Interviewer: The target is a DUF4367 domain-containing protein from Desulfolucanica intricata.

Target sequence: CGKVQSTEISFSSPGQKEKTENYLKPEVHRTLKEVPYNILLPVDMIGSYEIEEINTNKMGNSTEVNITLTGKNSETITITEINTTKGFRQGSSYDIEDAQMKNVKVKGQDATLINYKNKLLSLSWVDNDIFISIRGNISQDDILMLANSMRRID

Starting minibinder: SIRELIEKVLKLIAKNFPVESNYNADDESYNIKVFFADEEDYDEFEDNADDLKDIFKDEGIDVDEALEALKKLLKSLKNGELNIPFSDDDD

Predicted complex (target, then binder):
Amino acid sequence: CGKVQSTEISFSSPGQKEKTENYLKPEVHRTLKEVPYNILLPVDMIGSYEIEEINTNKMGNSTEVNITLTGKNSETITITEINTTKGFRQGSSYDIEDAQMKNVKVKGQDATLINYKNKLLSLSWVDNDIFISIRGNISQDDILMLANSMRRID
Amino acid sequence: SIRELIEKVLKLIAKNFPVESNYNADDESYNIKVFFADEEDYDEFEDNADDLKDIFKDEGIDVDEALEALKKLLKSLKNGELNIPFSDDDD
């Protein structure tokens, strides 16, 4: 029995690169060229969600990006990203009787999680002057996993 | 003014629904997002929809098409968002 033990096995993962390229379809790439900052996308979860729609809104010197994801069980998740410029302000309004708010962590940063009527989650935080909000009818574990998987796209 | 409209919308809606608004003072632009988890949430929203439509219509904003599209989406038991962009045209 000839066993060969190697401590320096080279391993390449072509599937990893292919998944990232599929997530950045040409139409998504063209839309993102108009955005003056590097948005974040959940690259590591490409196989779990598809981008259904992406759009941008110009708001003064800020650009808002809205991304709609669809999961395998027809879950719908929306992500909003906007660069925080001098004129930018963000507000959230919700009925405290119908919502539970708590602080959680996303990549070690403080984030606000709101659970509306035990039906809808909203998670928001700031990453390097980009305000990010994720909303969906998914579990807390899933929305946190999605948020922690988001990475800047060059 | 656009600011007064946003305050009216928030007062009418935020009692029952999460609302996120982005605003930029440079061009007085707003983007209001109202979140719905299912058709039951839309039915509760619709109790105030005529008042909301009137507020937007007085400012020249017709939301009927967006509301109809949202209703169709919610019939499939998906969550949805009503996205209403504003800008002040009086500049």

Every structure and outcome here is computed, not measured. The first step is F35P/E81L. What do those binder residues touch, and what happens?

Designer: Phe35 rests against the target's Leu120 and Arg135, while Glu81 hydrogen-bonds to target Thr78 and forms a salt bridge with Arg135. Predicted binding is reduced. No reliable pose emerges, so blaming the lost charge pair is only a guess. The starting design remains the template, the best design so far.

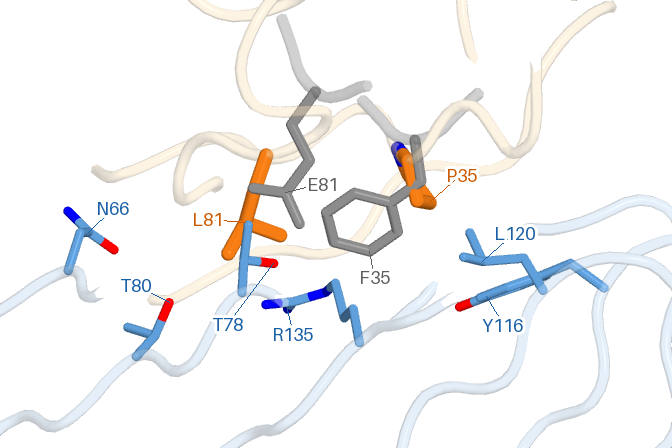
F35P/E81L near target Thr78, Leu120 and Arg135, with old side chains gray, new ones orange and target residues blue. Each close-up shows one of several predicted models, with close polar atoms joined by dashes; some don't hold up in repeat predictions, and the text doesn't count them.

Interviewer: What about S29L?

Designer: Ser29, in the binder's second strand, lies against target Met59. The result is a predicted loss. Leucine may be too bulky here, but the pose is too uncertain to tell.

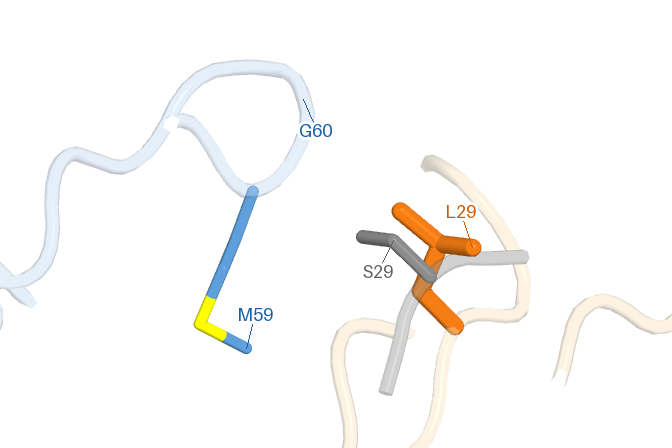
S29L beside target Met59 and Gly60.

Interviewer: And A14S/N16T, in the binder's first helix?

Designer: Ala14 contacts target Ser93, and Asn16 grazes target Lys117. Predicted binding is essentially unchanged, so the template stays. Both replacements keep those contacts, which probably explains the tolerance.

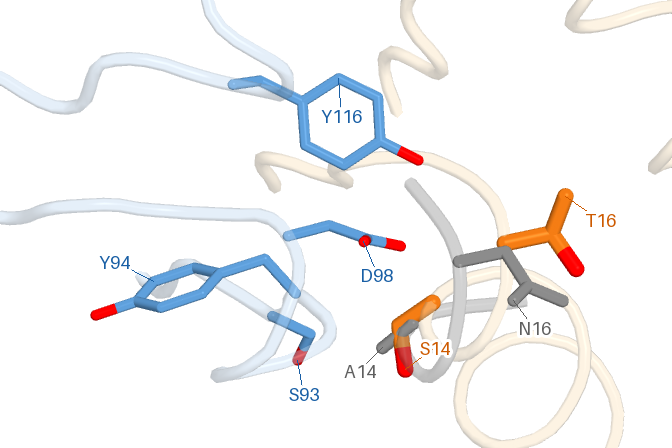
A14S/N16T near target Ser93, Tyr94 and Tyr116.

Interviewer: How does L10Q/D38W fare?

Designer: Leu10, in the first helix, has no lasting target contact, while the loop residue Asp38 forms a salt bridge with target Lys119. Predicted binding is reduced, and the binder cannot be placed reliably. Tryptophan removes a charge pair and glutamine might unsettle the helix, but their effects cannot be separated.

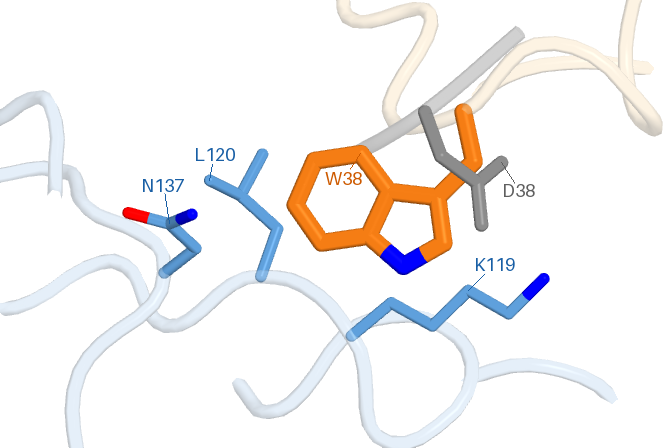
D38W near target Lys119, Leu120 and Asn137.

Interviewer: What does F35P/P85V do?

Designer: Phe35, in the second strand, meets target Leu120 and Arg135. Pro85, in the third, has no consistent partner. This is a predicted gain, and the pair enters the template. In a shifted pose, Pro35 still touches Leu120, while Val85 contacts target Asn57 and hydrogen-bonds backbone to backbone with target Ser10. Valine has the backbone NH that proline lacks, so better strand pairing is a plausible reason, though neither mutation appears alone.

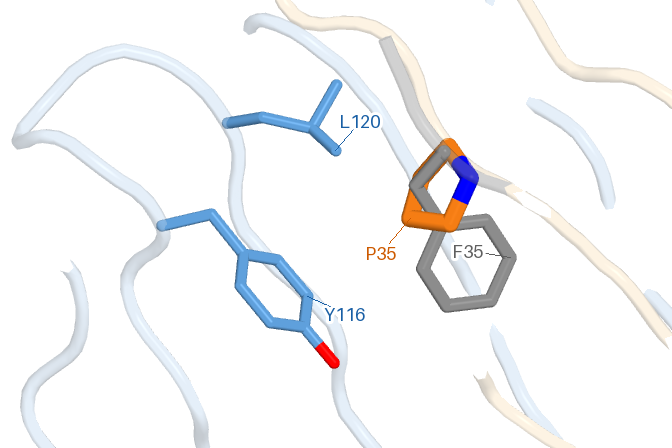
F35P near target Tyr116 and Leu120, with the old binder laid onto the new pose.

Interviewer: Next is E81R.

Designer: Glu81, in the third strand, touches target Thr78 and pairs with target Arg135. The predicted loss is large. Arg81 only brushes the target's Ser12, Asn66 and Thr68, and binder Phe56 and Ile61 lose contact with target Ile9. Reversing the charge removes the salt bridge and probably introduces repulsion from Arg135. A preference for an acid here also fits the earlier step containing E81L.

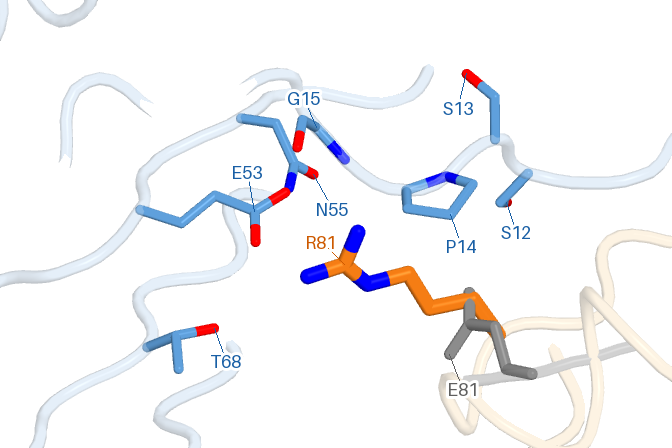
E81R near target Ser12, Glu53 and Thr68, with the old binder laid onto the new pose.

Interviewer: What happens with L82K/D88N?

Designer: Leu82, also in the third strand, sits against target Phe11. The loop residue Asp88 skims the target's Gln5, Ser6, Thr7 and Lys58. Predicted binding is reduced. The pose moves, and neither new residue holds a contact. Losing the hydrophobic partner of Phe11 seems the likelier cause, although D88N may contribute.

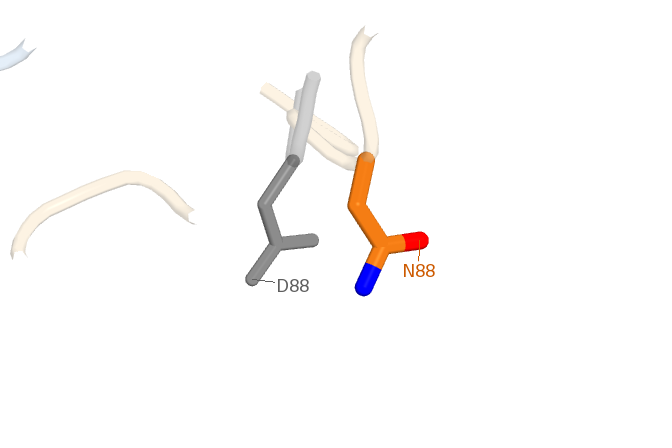
D88N, with the old binder laid onto the new pose and no target residue close enough to draw.

Interviewer: And N16K/L73R?

Designer: In this template Asn16 has no regular target contact, and Leu73, in the third helix, leans on target Pro14. Predicted binding is greatly improved, and both mutations carry forward. Arg73 hydrogen-bonds to target Thr76, while Lys16 finds no steady partner. The pose shifts, with binder Glu20 regaining a hydrogen bond to target Ser133 and a salt bridge to target Arg135. Arginine's long reach and polar tip may suit this threonine-rich surface, but the gain belongs to the pair.

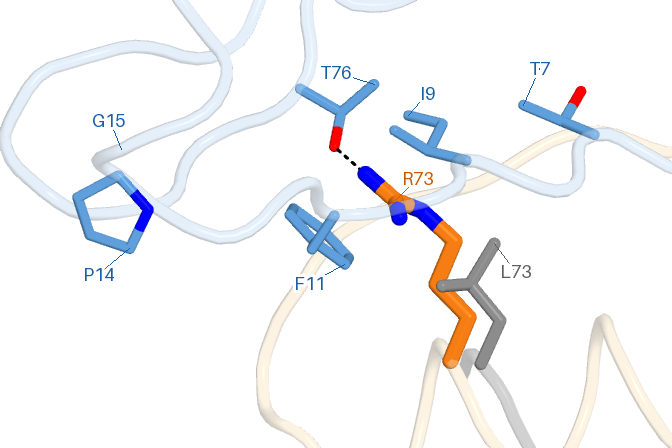
L73R near target Phe11, Pro14 and Thr76.

Interviewer: How about K33Q/F36M, in the second strand?

Designer: Lys33 forms a salt bridge with target Glu64 and touches target Thr80. Phe36 just reaches target Leu120. A large predicted loss follows. Gln33 hydrogen-bonds to target Thr80 and Arg135, Met36 holds no contact, and binder Glu20 loses its links to Ser133 and Arg135. The new hydrogen bonds apparently cannot replace the charge pairs, though removing Phe36 could also disturb the binder's fold.

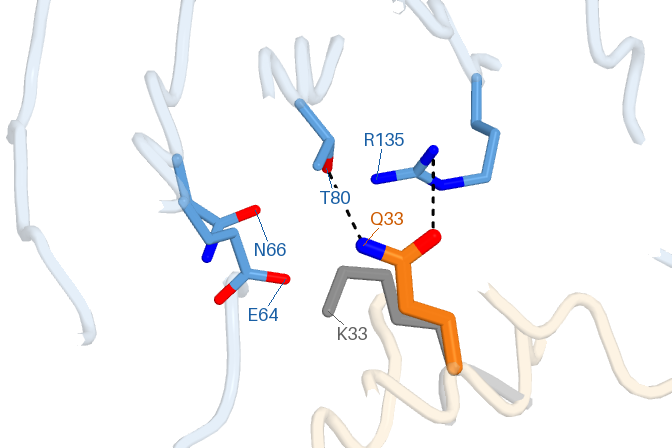
K33Q among target Glu64, Asn66, Thr80 and Arg135.

Interviewer: What does E20D do?

Designer: Glu20, in the first strand, hydrogen-bonds to the target's Tyr116, Ser122 and Ser133 and pairs with Arg135. Predicted binding is reduced. Asp20 keeps the salt bridge but hydrogen-bonds to target Ser92 instead. The pose changes, and binder Asn22 and Asn24 no longer nestle against target Met59. In this template, accommodating the shorter acid seems to cost contacts further along the strand.

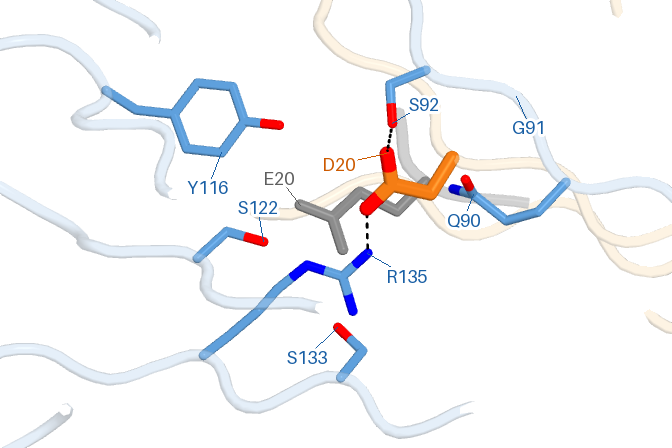
E20D near target Ser92, Tyr116, Ser122, Ser133 and Arg135.

Interviewer: And S29L on the current template?

Designer: Ser29 still lies against target Met59, and the outcome is again a predicted loss. Leu29 keeps that contact, but binder Asn24 loses its hydrogen bonds to target Ser62 and Thr85 and its contact with Gly87. The extra bulk may displace the neighbouring strand, which would fit both results with leucine.

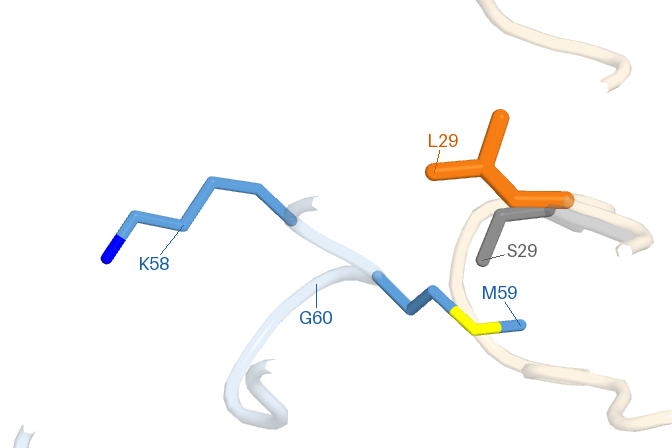
S29L beside target Lys58, Met59 and Gly60.

Interviewer: What about Y23E?

Designer: Tyr23, in the first strand, shares a backbone hydrogen bond with target Arg89 and rests against it. Predicted binding is improved, making this the template. Glu23 keeps the backbone bond and adds a salt bridge to Arg89, the likely source of the gain. The pose also adjusts: binder Pro18 meets target Tyr94 and binder Asn22 meets target Phe131, while Glu20 leaves target Ser133 and Arg135.

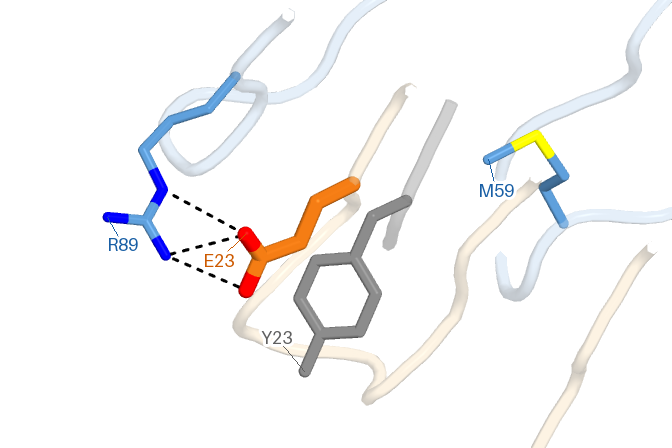
Y23E with target Met59 and Arg89.

Interviewer: How does E20D fare on this template?

Designer: Glu20 now lies against target Tyr94 and hydrogen-bonds to it and to target Ser122. Predicted binding is about the same, so Glu20 stays. Asp20 keeps the Tyr94 contacts, bonds to target Ser92 and forms a salt bridge with target Arg135. That looks like an even exchange, suggesting that the best length for this acid depends on the pose.

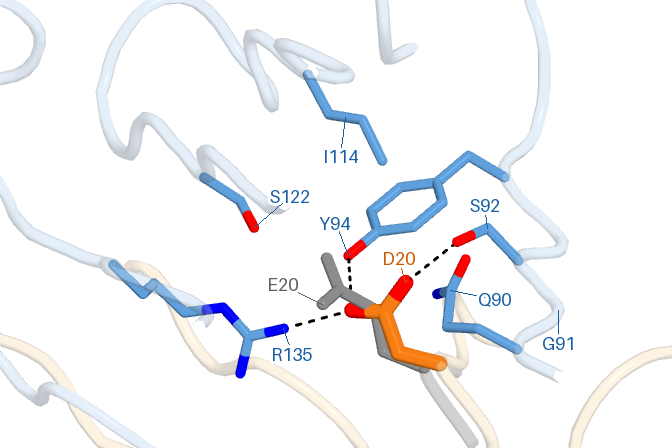
E20D near target Ser92, Tyr94, Ser122 and Arg135.

Interviewer: Next is A14T.

Designer: Ala14, in the first helix, makes only glancing contact with target Ser93. The mutation brings a predicted loss. Thr14 meets Ser93 more fully, but binder Pro18 loses target Tyr94, and binder Arg73 and Leu77 lose hydrogen bonds to target Thr78 and Thr76, respectively. Since serine is tolerated in an earlier pair, threonine's branching may be what nudges the helix or the pose.

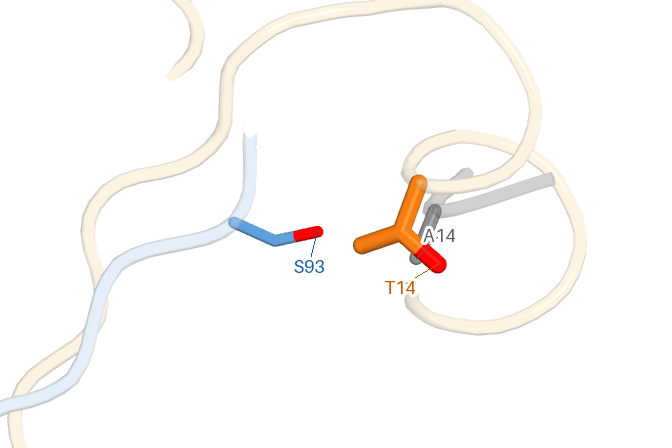
A14T beside target Ser93.

Interviewer: What happens with P18L/S76N?

Designer: Pro18, in the loop before the first strand, nestles against target Tyr94 and Tyr116. Ser76, in the third helix, has no persistent contact. Predicted binding is sharply reduced, leaving no trustworthy pose to explain why. Proline may both shape the loop and fit the aromatic rings, but S76N cannot be ruled out.

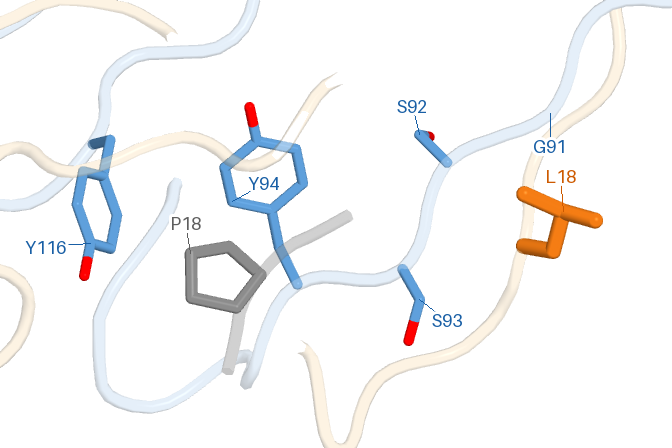
P18L near target Tyr94 and Tyr116, with the variant laid onto the earlier design's pose.

Interviewer: And I2K/S21I?

Designer: Ile2, in the first helix, touches target Thr7, and Ser21, in the first strand, pairs with the backbone of target Gly91. There is no clear predicted change, and the template stands. Lys2 and Ile21 preserve those contacts, probably because lysine's long hydrocarbon stem can stand in for isoleucine and the bond at position 21 uses only backbone atoms.

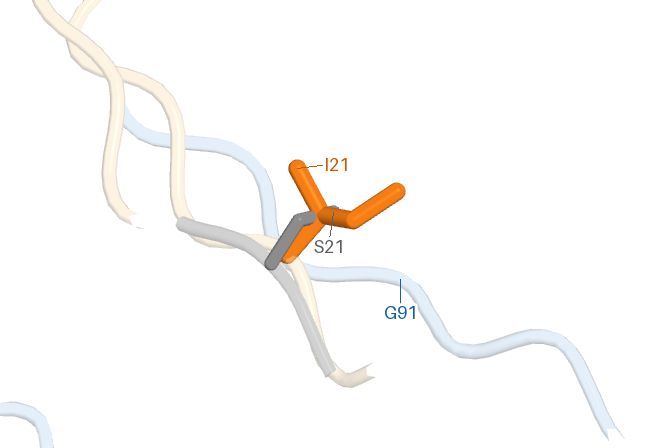
S21I beside target Gly91.

Interviewer: What does V19H/N79S do?

Designer: Val19, in the first strand, pairs with the backbone of target Ser93. The loop residue Asn79 hydrogen-bonds to the target's Asn137 and Thr76 backbone and touches Leu120. Predicted binding is reduced. His19 keeps the backbone pairing, but Ser79 scarcely reaches Leu120 and Asn137, and binder Arg73 and Leu77 lose their bonds to target Thr78 and Thr76. Serine may be too short to anchor this loop, though histidine could share the blame.

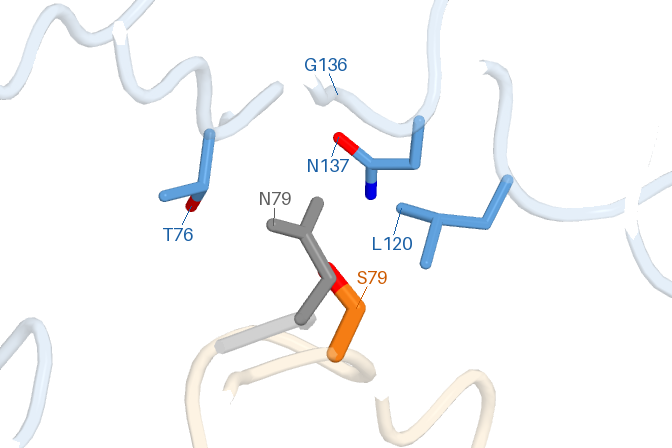
N79S near target Thr76, Leu120 and Asn137.

Interviewer: Which design comes out best overall?

Designer: The template carrying N16K/Y23E/F35P/L73R/P85V. Its predicted binding is greatly improved over the start, and its interface is modelled with confidence.

Final sequence: SIRELIEKVLKLIAKKFPVESNENADDESYNIKVPFADEEDYDEFEDNADDLKDIFKDEGIDVDEALEALKKRLKSLKNGELNIVFSDDDD

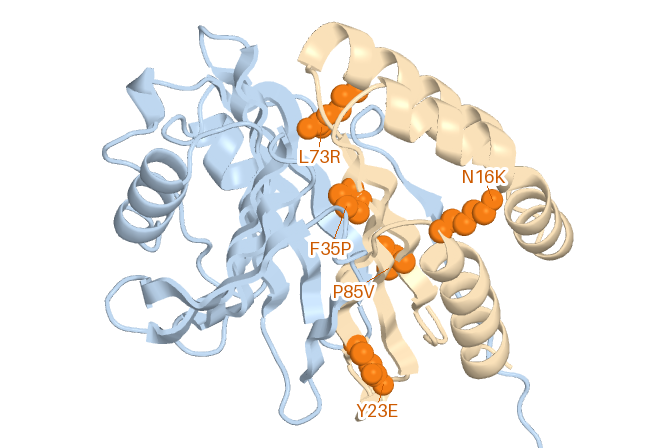
The whole final complex, with the target pale blue, the binder pale orange and side chains that differ from the start as orange spheres.

Interviewer: So what does this target want from a binder?

Designer: The predictions favor backbone pairing along two target strands. Binder residues 19, 21, 23 and 25 pair with target Ser93, Gly91, Arg89 and Gly87, while binder residues 83, 85 and 87 pair with target Ser12, Ser10 and Glu8. Position 85 seems to suit a strand-forming residue such as valine.

Around that frame they favor complementary charges: acids at binder positions 23, 38 and 81 facing target Arg89, Lys119 and Arg135, and lysine at 33 facing target Glu64. Polar side chains with enough reach, Arg73 and Asn79, suit the target's threonine-rich patch. Nonpolar ones suit its aromatic rings, with binder Leu82 on Phe11 and binder Pro18 on Tyr94 and Tyr116. Several of these preferences rest on paired mutations and are less certain.

The single mutations give the clearest cautions. The predictions favor keeping positions 14 and 29 small, retaining glutamate at 20, where aspartate is at best neutral, and above all avoiding a positive charge at 81.